The starting design is a nanobody that lies against a largely helical patch of a bacterial stress responsive A/B barrel domain protein. All structures and changes in binding described here are computed by a model that judges predicted interfaces; none is measured.

Target sequence: MVNHIVLLKVRANVRPEVVEGLFGELEALRDKIPGITSFTGGPYSGPEGINKGFTHGFIMRFSDAGARDVYMDHPEHEVVKVRLREVLEAGPESLVAFDFEG

Starting nanobody: QVQLVESGGGLVQAGGSLRLSCAASGYISSIGAIGWYRQAPGKERELVAGISSDGSATYYADSVKGRFTISRDNAKNTVYLQMNSLKPEDTAVYYCAAFRKGSIFWDYWGQGTQVTVSS

Computed backbone of the complex, before any changes:
Amino acid sequence: MVNHIVLLKVRANVRPEVVEGLFGELEALRDKIPGITSFTGGPYSGPEGINKGFTHGFIMRFSDAGARDVYMDHPEHEVVKVRLREVLEAGPESLVAFDFEG
Amino acid sequence: QVQLVESGGGLVQAGGSLRLSCAASGYISSIGAIGWYRQAPGKERELVAGISSDGSATYYADSVKGRFTISRDNAKNTVYLQMNSLKPEDTAVYYCAAFRKGSIFWDYWGQGTQVTVSS
Repeated sequence: MVNHIVLLKVRANVRPEVVEGLFGELEALRDKIPGITSFTGGPYSGPEGINKGFTHGFIMRFSDAGARDVYMDHPEHEVVKVRLREVLEAGPESLVAFDFEG
Repeated sequence: QVQLVESGGGLVQAGGSLRLSCAASGYISSIGAIGWYRQAPGKERELVAGISSDGSATYYADSVKGRFTISRDNAKNTVYLQMNSLKPEDTAVYYCAAFRKGSIFWDYWGQGTQVTVSS
């Protein structure tokens, strides 16, 4: 199992339903890309306020690293990334990915 | 380095058609998804359509769905935007932009091509 954790800095003027729709499209990739075993995601809701400016996150799990690698360059994922980019703050600091096995 | 050059813009009557081209050159093996954007004077740039690196997946904004078609000819390193049933509100500068493979950040932008739709 590979856990792919992504944290996002969504721009303040983006409506919540836009992000909800994009996370729904990411979840729907389970039907299009083999080896995605689960998806969960949502807005930051922690009580400590130590989110470092990241407003949303998701976890996508894969059967193995090979399945994760297929997902990374899959055409359906590429098109979702085009739309995901539109809601993020500018620059590479608006997204962090953290992968681990377990 | 990658360069993107748009062409095919111009003046057209409402109801008419135009085909935009986005030609890529340079280190083209690094190019992933390509999007078409438009920006009217005084408005924010908006994503109009997108296409995956292999051309098999596409996206369209609701405002253009059914009228615009994005396609990709990787042998010519060119992406096309076929625009049919044009309306005055489609008037804008149209830009193509490309992600580097493995990235979600637009690394490359063209200079834009003007589309003007007269009523």

Numbering is sequential along each chain, with no antibody scheme. The binder's CDR2 loop covers target P75 to V79 and reaches R83, while CDR3 meets target K81, V82, R85 and the stretch around P92. Framework residues Y37 and L47 rest against target E86. Every mutation is in the binder and is made on the current lead, the best design so far.

## Variant 1

Problem: S53 hydrogen-bonds to target E78, S56 grazes target P75, and I104 rests on target K81 and L95. What follows from S53N, S56L and I104E?

Solution: The variant scores far below the start. N53 keeps only the backbone bond, L56 has no lasting contact, and Y37 loses its bond to target E86. E104 hydrogen-bonds to target H4 and touches M72 and L95, but a charge may be costly beside those nonpolar side chains.

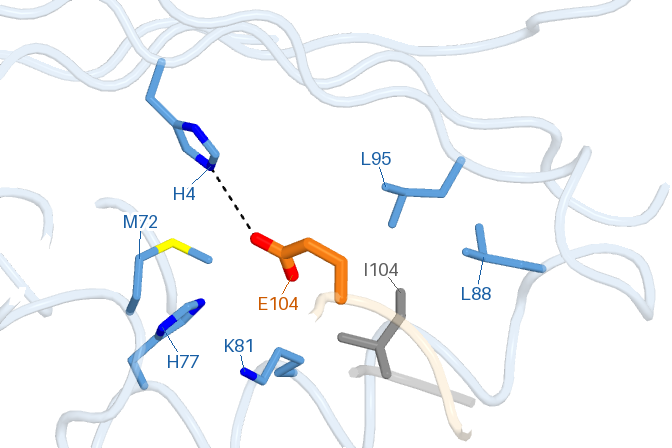
I104E near target H4, M72 and L95, with the old side chain gray, the new one orange and target residues blue. The close-ups each come from a single predicted structure, whose polar contacts are dashed; some don't hold up in repeat predictions, and the text doesn't count them.

## Variant 2

Problem: A33 brushes target E78 and V82, G102 brushes target D73 and K81, and I104 contacts target K81 and L95. How do A33I, G102N and I104G fare?

Solution: They are predicted to impair binding. I33 settles against target V79 and V82, N102 stays marginal, and G104 forms a backbone hydrogen bond with target R85. Losing the nonpolar bulk of I104 may outweigh these gains.

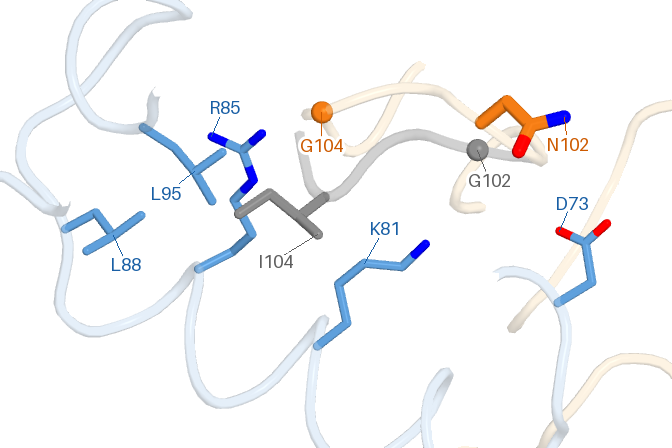
I104G and G102N near target D73, K81, R85 and L95.

## Variant 3

Problem: S52 and D54 lie against target P75, and F105 against target R85, G91 and P92. What do S52E, D54S and F105M do?

Solution: The set is predicted to be severely damaging. The nanobody cannot be placed reliably, so no contacts are available to explain the loss.

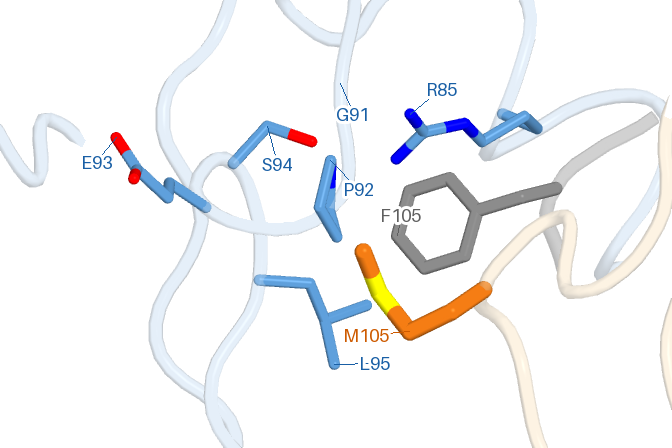
F105M near target R85, G91 and P92.

## Variant 4

Problem: G102 only skims target D73 and K81. What is the effect of G102K?

Solution: It is predicted to be tolerated, without gain, and is not kept. K102 forms a salt bridge with target D73, which perhaps only repays the cost of desolvating and ordering a flexible lysine.

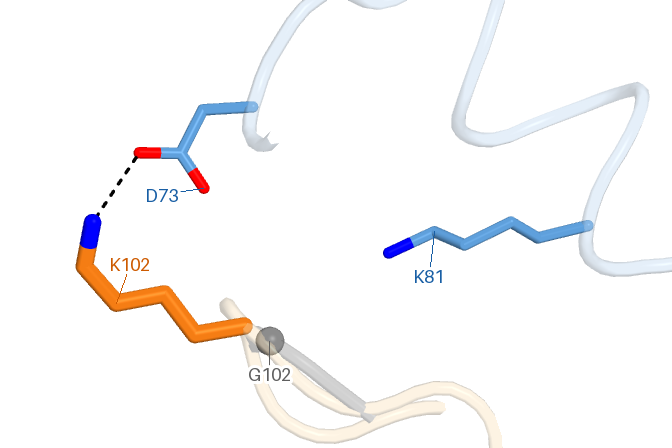
G102K near target D73 and K81.

## Variant 5

Problem: S52 touches target P75, I104 touches target K81 and L95, and F105 touches target R85, G91 and P92. What about S52I, I104Y and F105Y?

Solution: This variant scores far below the current lead and has no dependable pose. All three side chains grow, so crowding is a possible cause.

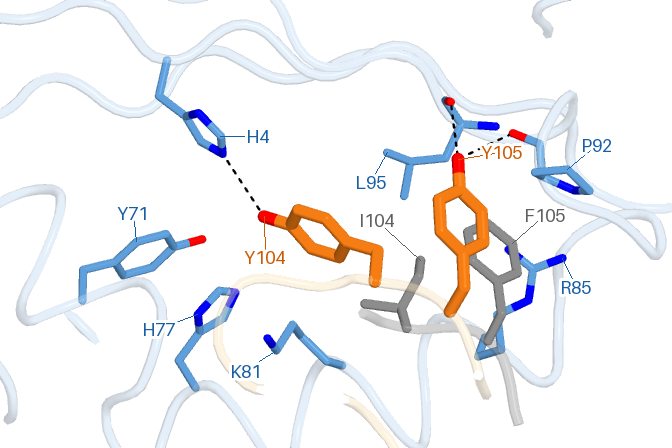
I104Y and F105Y near target K81, R85, P92 and L95.

## Variant 6

Problem: F105 leans on target R85, G91 and P92. What does F105Y do alone?

Solution: It scores level with the current lead and is set aside. Y105 keeps target G91 and P92, though not R85, so either ring appears to serve. This points to S52I, I104Y or the combination as the trouble in variant 5.

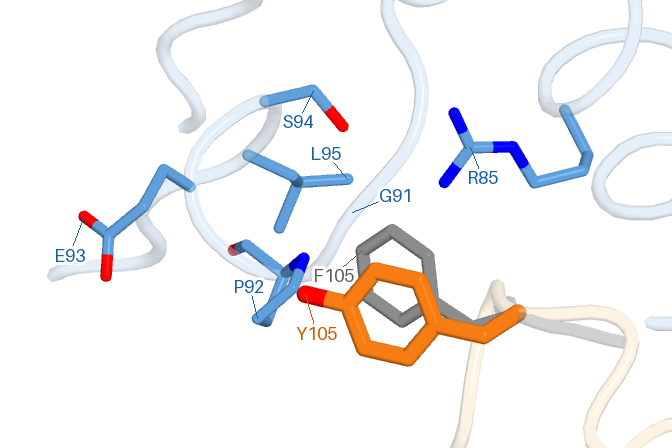
F105Y near target R85, G91 and P92.

## Variant 7

Problem: S53 bonds to target E78, D54 touches target P75, and A57 sits against target P75, E76 and V79. How do S53E, D54Y and A57R compare?

Solution: They are predicted to impair binding greatly, and the placement becomes uncertain. E53 may repel target E78, and the bulkier residues may not fit against the helix.

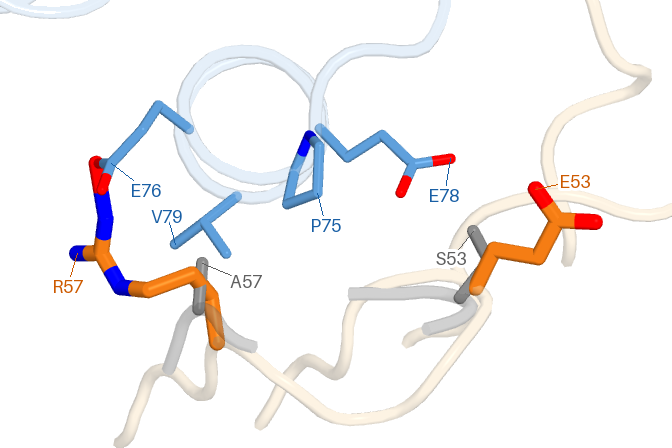
A57R and S53E near target P75, E76, E78 and V79.

## Variant 8

Problem: A33 grazes target E78 and V82, S53 bonds to target E78, and F99 covers target K81, V82 and R85. What comes of A33G, S53T and F99Y?

Solution: The variant is predicted to bind much more weakly. T53 keeps both hydrogen bonds, while G33 loses target V82 and Y99 loses target K81. Poorer nonpolar packing may contribute, but these small shifts do not fully explain the drop.

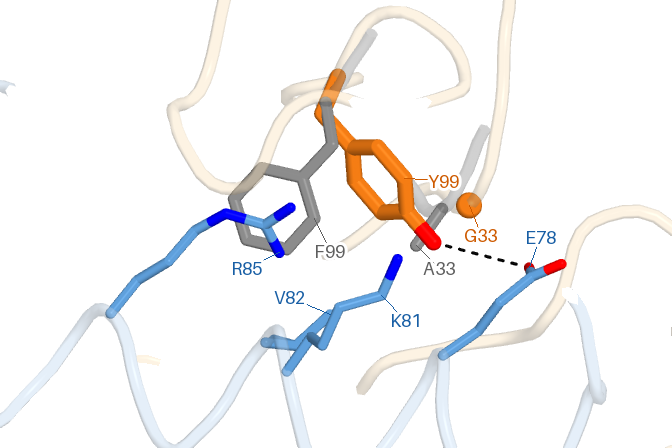
F99Y and A33G near target E78, K81, V82 and R85.

## Variant 9

Problem: S52 meets target P75, Y59 meets target R83, and G102 skims target D73 and K81. What happens with S52L, Y59Q and G102E?

Solution: The result scores far below the current lead, with no trustworthy binding arrangement. Leucine may crowd target P75, and glutamate may repel target D73.

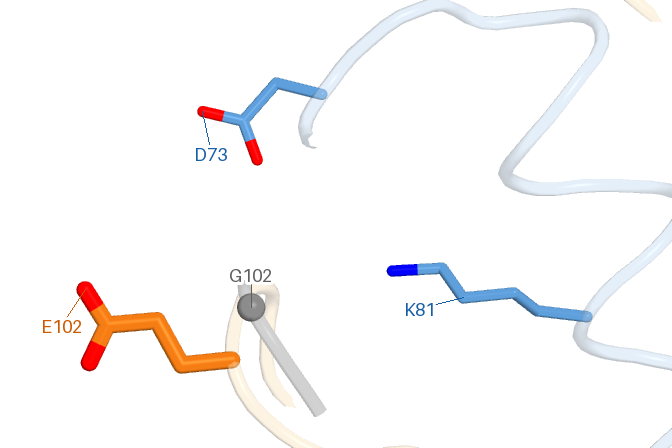
G102E near target D73 and K81, with the variant laid onto the earlier design's pose.

## Variant 10

Problem: D54 rests on target P75, which S56 grazes, and G102 skims target D73 and K81. Where do D54G, S56E and G102R lead?

Solution: Together they are predicted to be tolerated, and the start remains the current lead. G54 lets go of target P75 as E56 takes it up, while R102 touches target M72 and forms a salt bridge with D73. Again, that bridge brings no evident benefit.

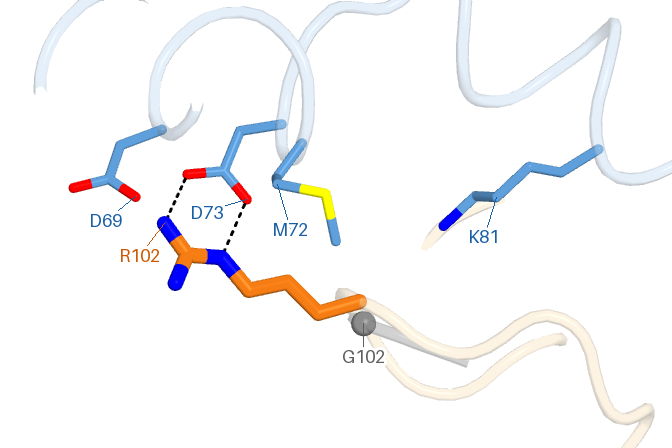
G102R near target M72 and D73.

## Variant 11

Problem: D107, in CDR3, has no lasting contact with the target. What does D107Q do?

Solution: It is predicted to improve binding and gives the new current lead. Q107 just reaches target R85, F105 trades target R85 for L95, and W106 leaves target V82. The longer side chain may help CDR3 settle, though such light contact is an incomplete explanation.

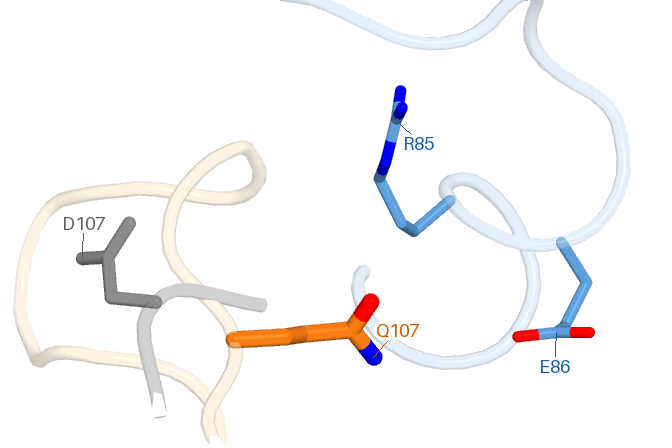
D107Q near target R85 and E86.

## Variant 12

Problem: S29 has no regular target partner, S53 bonds to target E78, and Q107 brushes target R85. How do S29Y, S53R and Q107E fare?

Solution: The variant scores below the current lead. Y29 finds no partner, R53 keeps only the backbone bond, and E107 still merely brushes target R85. The contacts do not show which mutation is responsible.

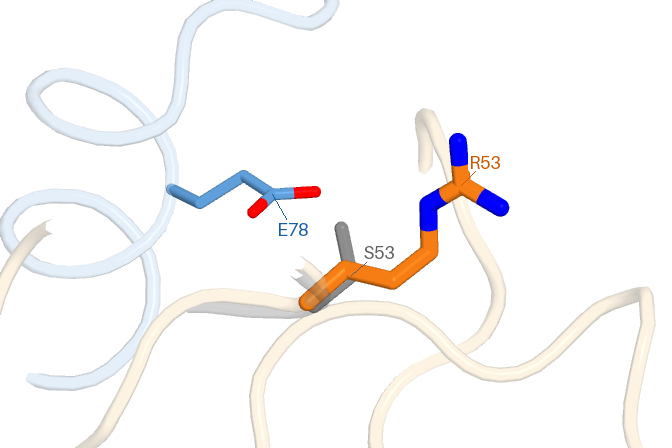
S53R beside target E78.

## Variant 13

Problem: S53 holds target E78 through backbone and side-chain hydrogen bonds. What is the effect of S53G?

Solution: Predicted binding is about unchanged, and the mutation is not kept. G53 retains the backbone bond, suggesting that the serine hydroxyl is dispensable and that its loss does not explain variant 12.

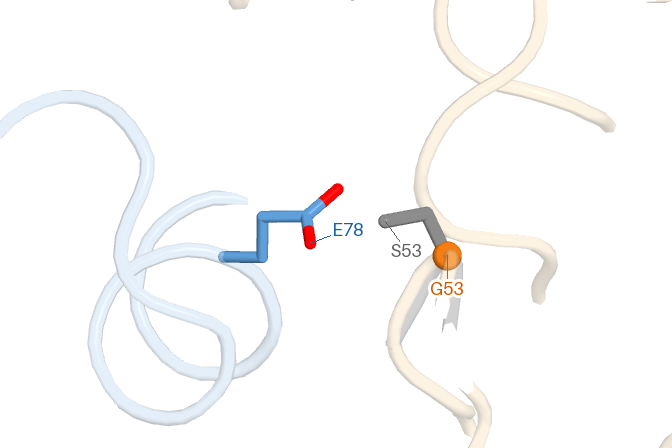
S53G beside target E78.

## Variant 14

Problem: S53 bonds to target E78, while K101 and W106 have no stable target contact in the current lead. What about S53R, K101R and W106I?

Solution: The combination is predicted to be advantageous, and all three mutations carry forward. I106 lies against target R85, R53 keeps the backbone bond, and R101 stays unengaged. Y37 loses its bond to target E86, and F105 leaves target G91. Isoleucine against the arginine's aliphatic stem could supply the gain, but no variant isolates it.

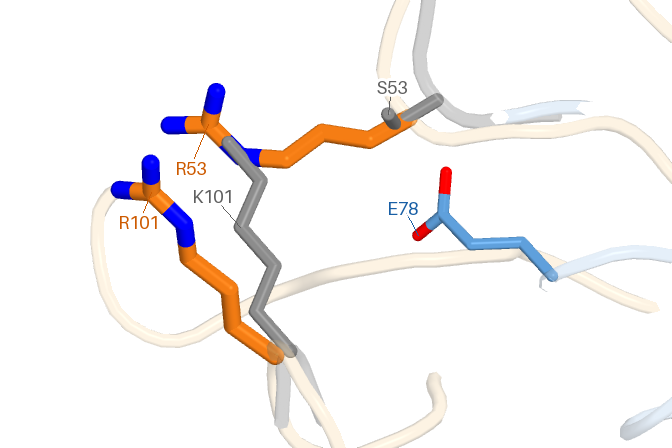
S53R and K101R, with target E78.

## Variant 15

Problem: G32 grazes target E78, S52 now touches target P75 and E78, and S56 grazes target P75. What follows from G32A, S52D and S56K?

Solution: They are predicted to be strongly damaging, leaving no reliable pose. Aspartate could repel target E78, but nonpolar replacements of S52 also accompany lost poses, so limited room is the more general guess.

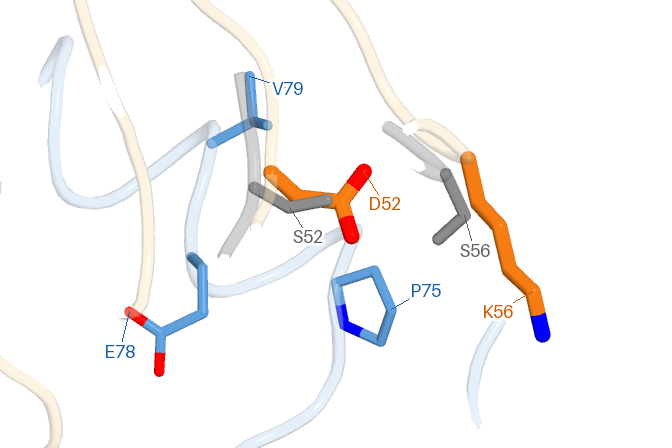
S52D and S56K near target P75, E78 and V79.

## Variant 16

Problem: I34, R100 and Q107 all lack persistent target contacts in the current lead. What do I34S, R100D and Q107E do?

Solution: The variant is predicted to bind more tightly and becomes the current lead. E107 forms a salt bridge with target R85, while S34 and D100 stay off the target. I104 gains a backbone bond to target R85 but leaves L84 and L95, F105 reaches target L88, and Y37 regains its bond to target E86. Q107E makes no bridge in variant 12, so context seems to matter, perhaps including the loss of the positive charge of binder R100.

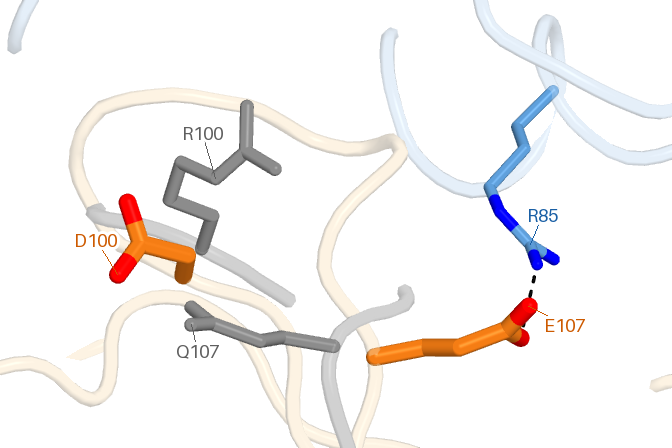
Q107E and R100D, with target R85.

## Variant 17

Problem: E107 pairs with target R85. What happens with E107G?

Solution: It is predicted to impair binding, so E107 stays. The bridge disappears, along with the contacts that Y37, I104 and F105 have just gained, and I104 returns to target L84 and L95. The glutamate probably both attracts target R85 and positions CDR3.

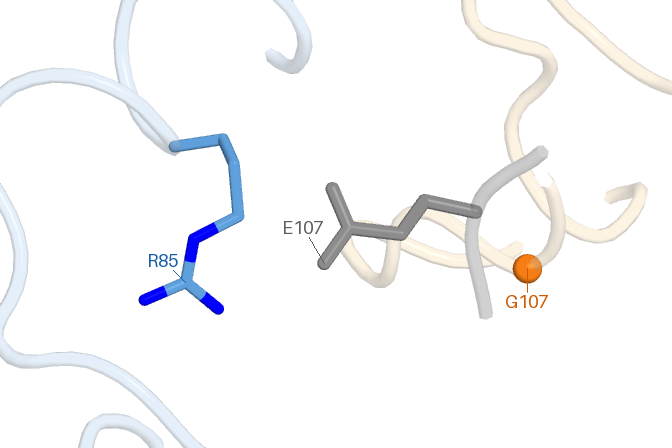
E107G beside target R85.

## Variant 18

Problem: S34 has no regular target partner, D54 touches target P75, and A57 touches target P75 and E76. How do S34D, D54S and A57S compare?

Solution: They score below the current lead and are dropped. S57 adds hydrogen bonds to target E76, while S54 loosens on target P75. Position 34 usually faces a nanobody's core, so a charge there may cost more than the new bonds return.

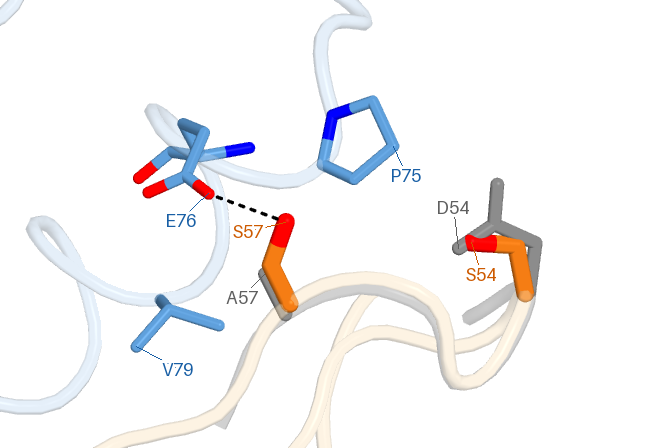
A57S and D54S near target P75, E76 and V79.

## The resulting design

The best design is variant 16, which scores far above the start and has a confidently predicted interface. It carries I34S, S53R, R100D, K101R, W106I and D107E, the last by way of glutamine. In this complex, R53 also forms a salt bridge with target E78.

Final nanobody: QVQLVESGGGLVQAGGSLRLSCAASGYISSIGASGWYRQAPGKERELVAGISRDGSATYYADSVKGRFTISRDNAKNTVYLQMNSLKPEDTAVYYCAAFDRGSIFIEYWGQGTQVTVSS

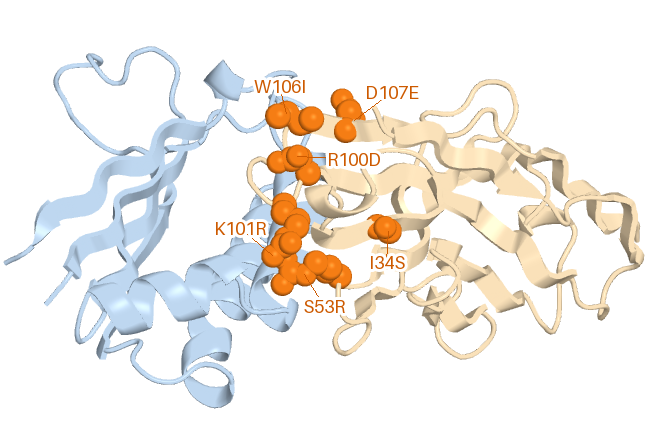
The final complex, with the target pale blue, the binder pale orange and side chains that differ from the start as orange spheres.

## What this target wants

The predictions favor a binder organized around target R85. The clearest evidence is for a long polar side chain at binder position 107, ideally a glutamate able to form the salt bridge. Nonpolar residues carry the surrounding surface: F99 on target V82 and R85, I104 on target K81 and R85, and an aromatic ring at 105 by target G91 and P92. Framework Y37, L47 and Y59 cover target V82, R83 and E86, though none is tested alone.

In CDR2, the predictions favor a small serine at 52 and a backbone bond from 53 to target E78, where glycine and arginine can both serve. They disfavor variants that enlarge S52 or replace I104 or F99, although those mutations always come with others. Salt bridges from binder position 102 to target D73 bring no predicted gain, so an added contact is not by itself a reason to keep a mutation.